Interviewer: What surface does this nanobody cover on its target, a DUF5655 domain-containing protein from Eubacteriales?

The target sequence is: MSIEELMFFQGMPQMLPIYTTLLEQLTRRHPDITVKVSKTQISLRNRYVFAAVSLPWRKVKGWPTEYLLLTFGLSHHREHPRIVQAVEPYPNRWTHHVLLTHPNQVDQTILDWVEEAYQFALVK

The starting nanobody is: QVQLVESGGGSAQPGGSLRLSCAVSGSIRRVIAAGWFRQAPGKQRELVARIYAIGGTTNYADSVKGRFTISRDNGWNTVYLQSNSLKPEDSAVYYCNVIFDGNGPFFYDQYWGQGTQVTVSS

Computed backbone of the complex, before any changes:
Amino acid sequence: MSIEELMFFQGMPQMLPIYTTLLEQLTRRHPDITVKVSKTQISLRNRYVFAAVSLPWRKVKGWPTEYLLLTFGLSHHREHPRIVQAVEPYPNRWTHHVLLTHPNQVDQTILDWVEEAYQFALVK
Amino acid sequence: QVQLVESGGGSAQPGGSLRLSCAVSGSIRRVIAAGWFRQAPGKQRELVARIYAIGGTTNYADSVKGRFTISRDNGWNTVYLQSNSLKPEDSAVYYCNVIFDGNGPFFYDQYWGQGTQVTVSS
Repeated sequence: MSIEELMFFQGMPQMLPIYTTLLEQLTRRHPDITVKVSKTQISLRNRYVFAAVSLPWRKVKGWPTEYLLLTFGLSHHREHPRIVQAVEPYPNRWTHHVLLTHPNQVDQTILDWVEEAYQFALVK
Repeated sequence: QVQLVESGGGSAQPGGSLRLSCAVSGSIRRVIAAGWFRQAPGKQRELVARIYAIGGTTNYADSVKGRFTISRDNGWNTVYLQSNSLKPEDSAVYYCNVIFDGNGPFFYDQYWGQGTQVTVSS
């Protein structure tokens, strides 16, 4: 884990274990994943960004005050109760948002969705 | 503060036309896509038309294809829906939707207008 990744969580360190759980599971399966830290997000890449995590930066009605936002890209709209938002900024490019509040929420459902995003980014 | 204000709704006869407008203000971020959705009482909101900034691609619901045309001005300050050959089943509240470039990769913000009523007499 880089110093940049640790510093990203300075303002909400209780979200770091969720990120480390997610990253460990993903990198065990795909050691080629690269990480880029910016002020607003940590992005995960193979050929392209396939997922990102971010911390709350504005209040959203109905969302908790503390969470790790998981964002992942698919070629289609996935509907599920855990997906709080989905946006199609380009034709056949859908970004999906999931709120994570505890490491145990990084379960097989989340890992399967991110795996699908990983595979999509390889062939797009 | 982003604001989307629809106008141009109202009543029409079957076969008539209405031009809906959506005024977009309050953002310095780039518009990525804009669209019109509609919702009739007791129905789910449905996409009517969308236009994407890159490539100029448009997408229309099958029920309006050939009758409705989405457009925008060069600056994306106004998004239009030219609604021709109106039918009673086109009666609904029409909502403008705009997607802005967000604060980093995978960050896109979408906003909705308050809606404008379109009523086509039977």

Designer: It covers several strands and their neighboring loops. CDR3 lies across target V49, A51, T71 and T95, while all three CDRs meet the target's E88 to P91 loop. Numbering is sequential along each chain, not by an antibody scheme. All structures and outcomes here are predictions rather than measurements, and real binding may differ.

Interviewer: What does Y108D+Q110L do in CDR3?

Designer: Y108 rests on target P89, Y90 and T95, and Q110 on target V87. Replacing them is computed to be strongly unfavorable, with no reliable pose. Swapping a ring for a short, charged side chain probably sacrifices nonpolar packing.

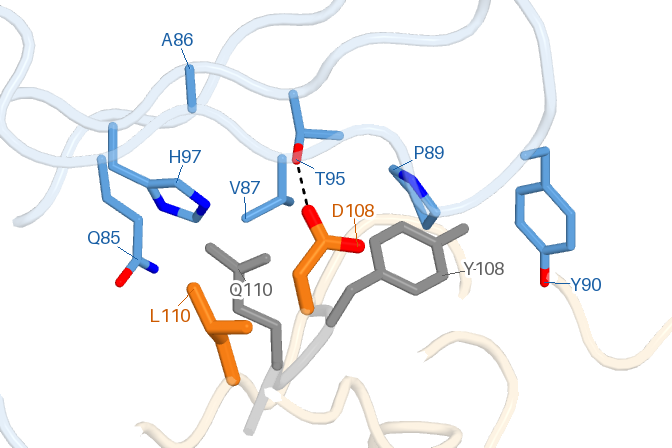
Y108D+Q110L near target V87, P89 and Y90, with old side chains gray, new ones orange and target residues blue. Here and below, any dashes link polar atoms that lie close in one sampled model; the discussion ignores those that don't recur across predictions.

Interviewer: And I99M+N103Q?

Designer: I99 touches target V87 and P89, while N103 has a backbone hydrogen bond with target T40. The variant is a poorer predicted binder. M99 keeps only P89, Q103 moves to target W57, and Y108 loses target T95. Longer side chains may fit less snugly.

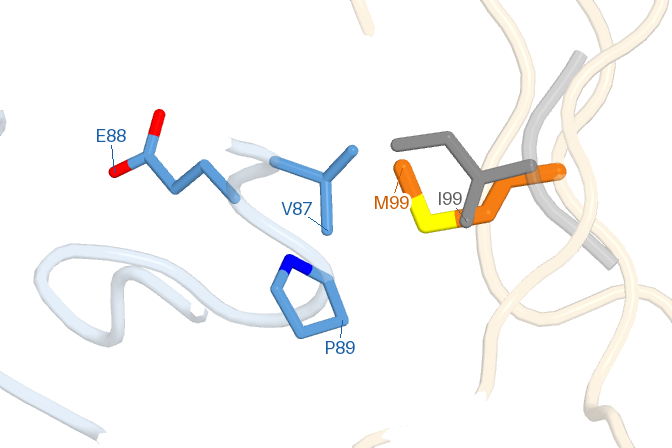
I99M beside target V87, E88 and P89.

Interviewer: What about R50E+N103D?

Designer: R50 in CDR2 forms a salt bridge with target E88, and N103 meets target T40. The calculation heavily disfavors the pair and cannot place the binder confidently. E50 would plausibly repel E88.

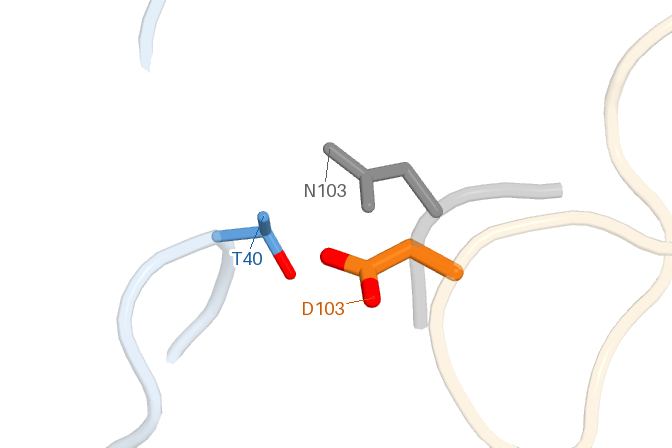
N103D near target T40, overlaid on the earlier pose.

Interviewer: How does I32L+Y52D+F107G+Y108W fare?

Designer: I32 in CDR1 and Y108 share target P89 and Y90. Y52 in CDR2 hydrogen-bonds to target E88 and covers P89 through P91, while F107 touches target S54. By the model, this variant is far less likely to bind. No dependable pose emerges, perhaps because two aromatic rings are gone.

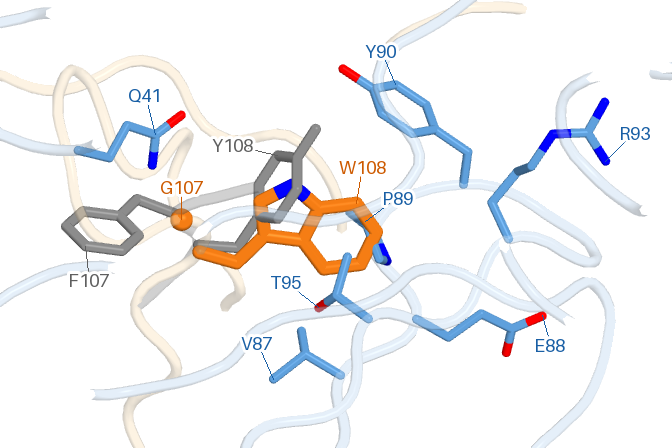
Y108W+F107G near target Q41, P89 and Y90, overlaid on the earlier pose.

Interviewer: Next is Y52N+G104S+Y108I.

Designer: Both tyrosines lean on target P89 and Y90, and G104 grazes target T40 and Q41. The combination is predicted to destabilize the complex greatly, leaving its arrangement uncertain. Smaller side chains probably cannot cover that loop as the rings do.

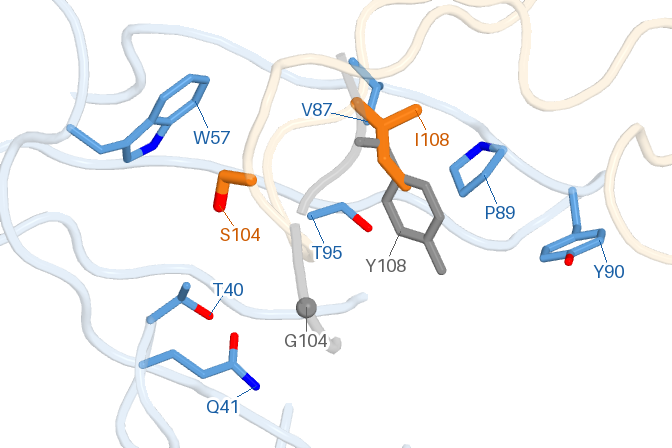
Y108I+G104S with target T40, Q41, P89 and Y90.

Interviewer: What happens with I54V+F106L?

Designer: I54 in CDR2 touches target Y90. F106 sits on the target patch of V49 to A51, T71 to G73 and T95. This round is computed to be favorable and becomes the running best. V54 retains Y90, while L106 keeps most of the patch and gains a backbone hydrogen bond with T95. Leucine may settle there more easily, though either change could be responsible. Meanwhile, Y108 loses target T95, and D109 its salt bridge with target R58.

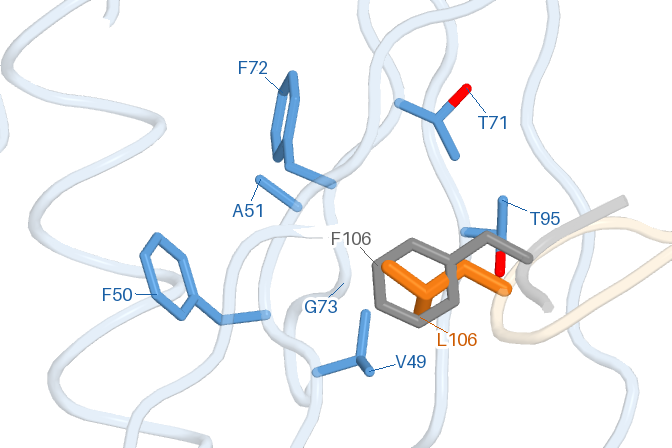
F106L against target V49, A51, T71 and T95.

Interviewer: On that design, what does I99L+F107I+Y108R do?

Designer: I99 contacts target V87 and P89, F107 now meets target H97, and Y108 covers target P89 and Y90. The result is a much poorer predicted binder with no settled pose. Losing both CDR3 rings while adding charge may undermine the packing.

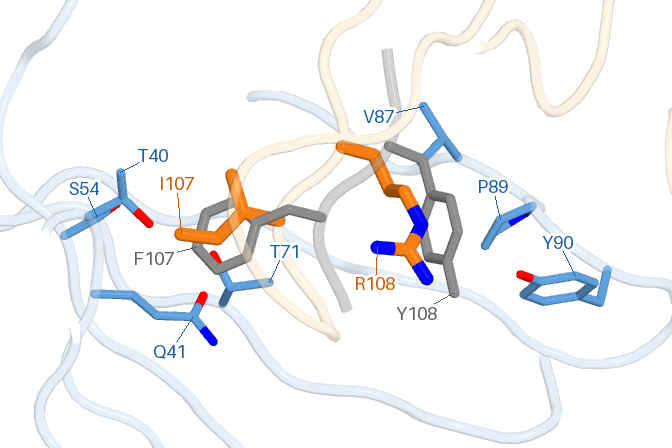
F107I+Y108R near target S54, P89 and Y90.

Interviewer: And I32A+T57P+F107L+Y108F?

Designer: I32 and Y108 lie against target P89 and Y90, T57 in CDR2 brushes target P91, and F107 touches target H97. The calculation favors this set, so it carries forward. A32 keeps P89, P57 has no lasting contact, L107 shifts to target T40 and Q41, and F108 adds target T95.

Elsewhere, binder A33 gains P89, Y52 packs against target E88, and D109 regains its salt bridge, although L106 loses target F72 and its backbone bond. The benefit may come from this general repacking, with no single change isolated.

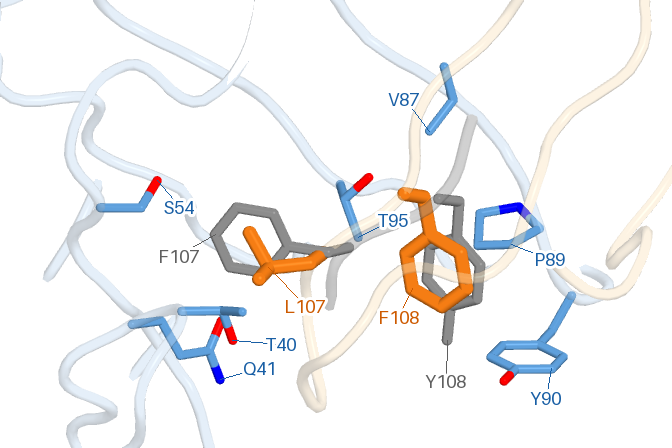
Y108F+F107L with target T40, Q41, P89 and T95.

Interviewer: What follows from Y52H+I99L+D109S?

Designer: Y52 grips the target's E88 loop, I99 touches target V87 through P89, and D109 meets target W57 and R58. These changes are strongly disfavored by the calculation. H52 bonds to the E88 backbone, L99 loses E88, and S109 makes no stable contact. Binder F108 and Q110 also shed contacts. The lost salt bridge and looser packing probably both matter.

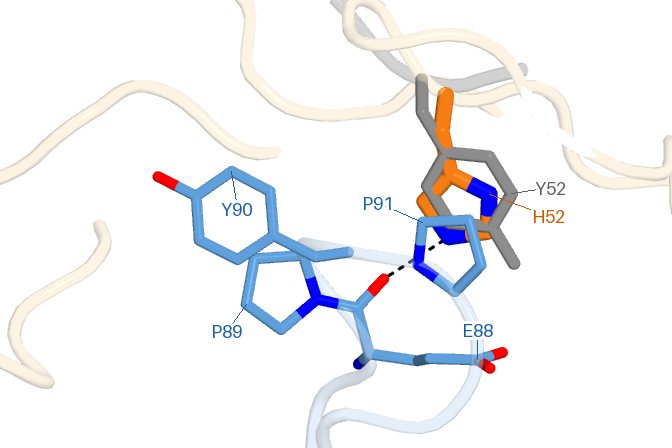
Y52H beside target E88 through P91.

Interviewer: How about R29P+Y52T+V54I+N59Y?

Designer: R29 in CDR1 skims target W57, N59 in CDR2 skims target E88, and Y52 and V54 share target Y90. The model rates binding far less likely and offers no trustworthy pose. Threonine may be too short to replace tyrosine along that loop.

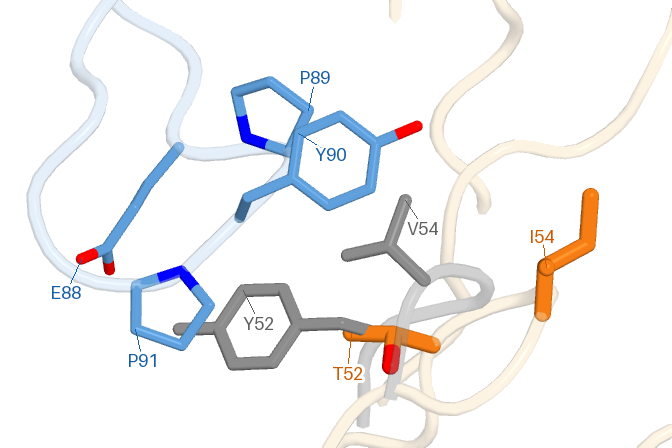
Y52T+V54I near target E88 through P91.

Interviewer: What does V54L+L106Y bring?

Designer: V54 touches target Y90, and L106 rests on target V49, A51 and T71. The pair is computed to be unfavorable. Yet L54 keeps Y90, and Y106 adds packing plus hydrogen bonds to target K124 and the V49 backbone. The contacts do not explain this result.

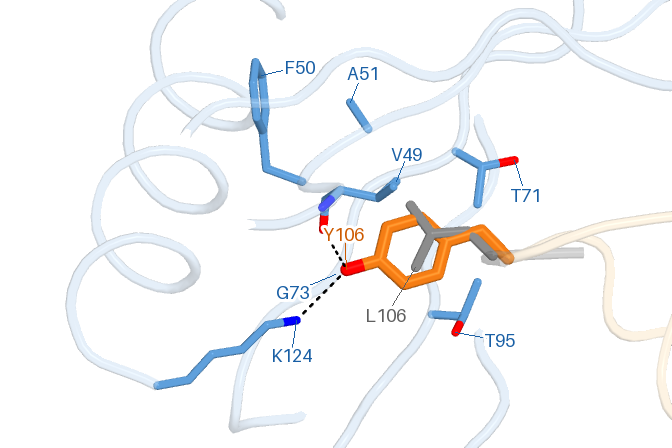
L106Y among target V49, T71 and K124.

Interviewer: And P105Y+L106V?

Designer: Both original residues touch target V49, with L106 also reaching target A51 and T71. This gives a far poorer predicted binder. Y105 only grazes target Q41 and V106 loses A51, although L107 gains target W57. Valine may underfill the patch, and removing proline may loosen CDR3.

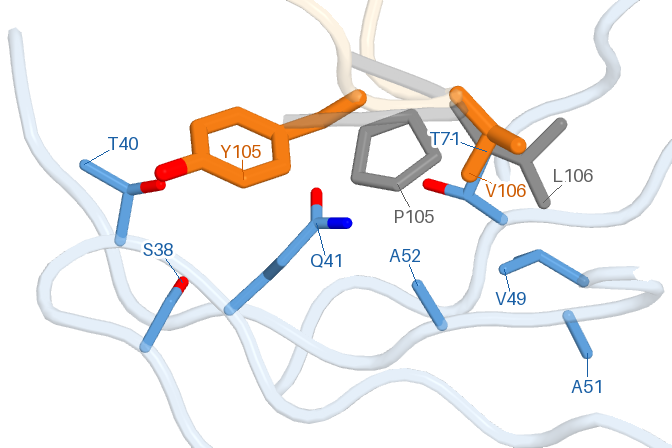
P105Y+L106V near target Q41, V49, A51 and T71.

Interviewer: Next comes A33V+Y52V+I99Y+L106S.

Designer: A33, Y52 and I99 converge on target P89, while L106 covers the target's V49 patch. Marked destabilization is predicted, with no clear pose. Serine offers little nonpolar surface, and larger residues at 33 and 99 could crowd P89.

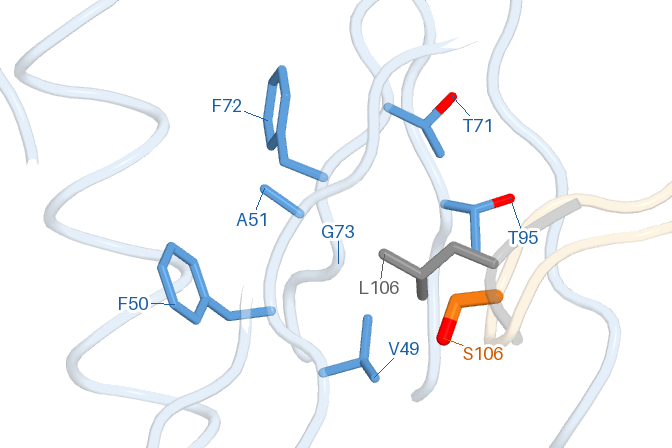
L106S near target V49, A51 and T71, overlaid on the earlier pose.

Interviewer: What about Y52R+L107A?

Designer: Y52 hydrogen-bonds to target E88 and lines its loop, and L107 contacts target T40 and Q41. The round is computed to be highly unfavorable. R52 forms a salt bridge with E88 but packs only against target P91, and A107 hardly reaches Q41. Binder A33, V54 and I99 lose loop contacts too. The lost packing apparently outweighs both the bridge and new hydrogen bonds to target R58.

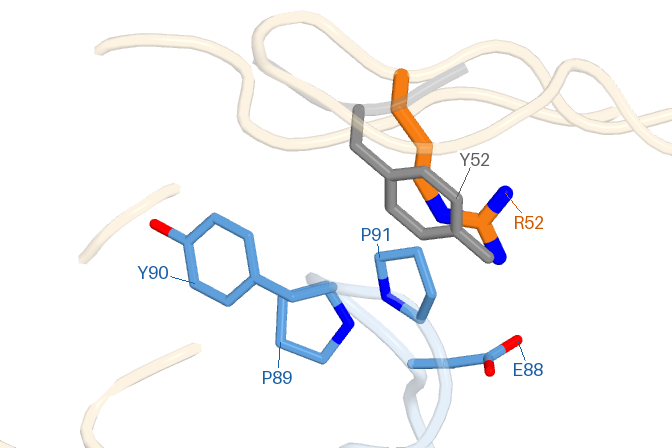
Y52R beside target E88 through P91.

Interviewer: How does Y52K+G104H+L107N compare?

Designer: Y52 lines that same loop, while G104 and L107 lie by target T40 and Q41. Binding is much less likely, by the model, and the pose is unresolved. Lysine lacks a flat packing face, and replacing glycine may strain CDR3.

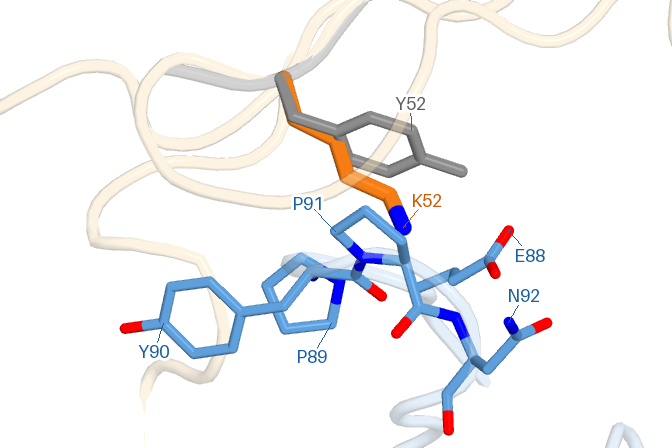
Y52K near target E88 through N92, overlaid on the earlier pose.

Interviewer: And Y52R+Y111I?

Designer: Y52 spans target E88 through P91, and Y111 in CDR3 leans on target R58. The calculation disfavors this pair sharply. R52 keeps only P91, and I111 has no persistent contact. F108 gains a backbone hydrogen bond with target H97, but A33, V54 and I99 again lose loop contacts, suggesting that Y52 helps seat its neighbors.

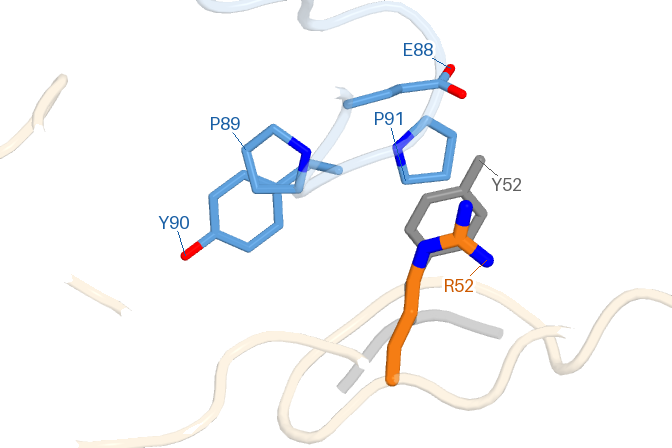
Y52R with target E88, P89, Y90 and P91.

Interviewer: What happens with R29W+V54R+F108Y?

Designer: R29 scarcely reaches target W57, V54 touches target Y90, and F108 covers target P89, Y90 and T95. The set is predicted to stabilize the complex and becomes the running best. W29 packs against W57, and both R54 and Y108 hydrogen-bond to Y90. Binder P105, L106 and L107 gain packing, while N103 loses its bond with target T40. Aromatic packing and the new hydrogen bonds may all contribute.

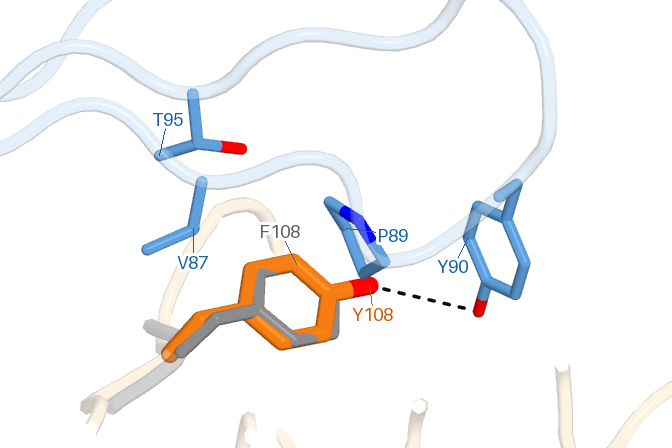
F108Y beside target V87, P89, Y90 and T95.

Interviewer: Which design is best overall?

Designer: That one, a far better predicted binder than the start, with a confidently modelled interface. It carries R29W+I32A+I54R+T57P+F106L+F107L, and position 108 is tyrosine again.

Its sequence is: QVQLVESGGGSAQPGGSLRLSCAVSGSIWRVAAAGWFRQAPGKQRELVARIYARGGPTNYADSVKGRFTISRDNGWNTVYLQSNSLKPEDSAVYYCNVIFDGNGPLLYDQYWGQGTQVTVSS

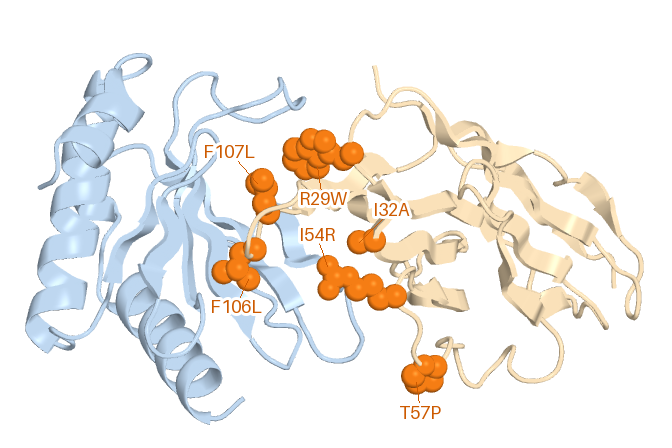
The final complex, with the target pale blue, the binder pale orange and side chains differing from the start as orange spheres.

Interviewer: So what does this target want from a binder?

Designer: Around the target's E88 to P91 loop, the predictions favor rings backed by polar partners: tyrosine at binder position 52, tyrosine or phenylalanine at 108, R50 pairing with target E88, and R54 bonding to target Y90. Small A32 and branched I99 complete the packing around target P89.

On the target's V49 and A51 patch, they favor a medium-sized nonpolar residue, L106, flanked by P105 and L107. At target W57 and R58, they favor the binder's aromatic W29 and Y111 and acidic D109.

They disfavor designs that replace Y52 or I99, reverse the charge at 50, remove it at 109, shrink 106 below leucine, or put a nonaromatic residue at 108. Extra bulk is no guarantee either, since the designs with Y106 or W108 are poorer predicted binders. Every round combines changes, so each of these preferences is an inference.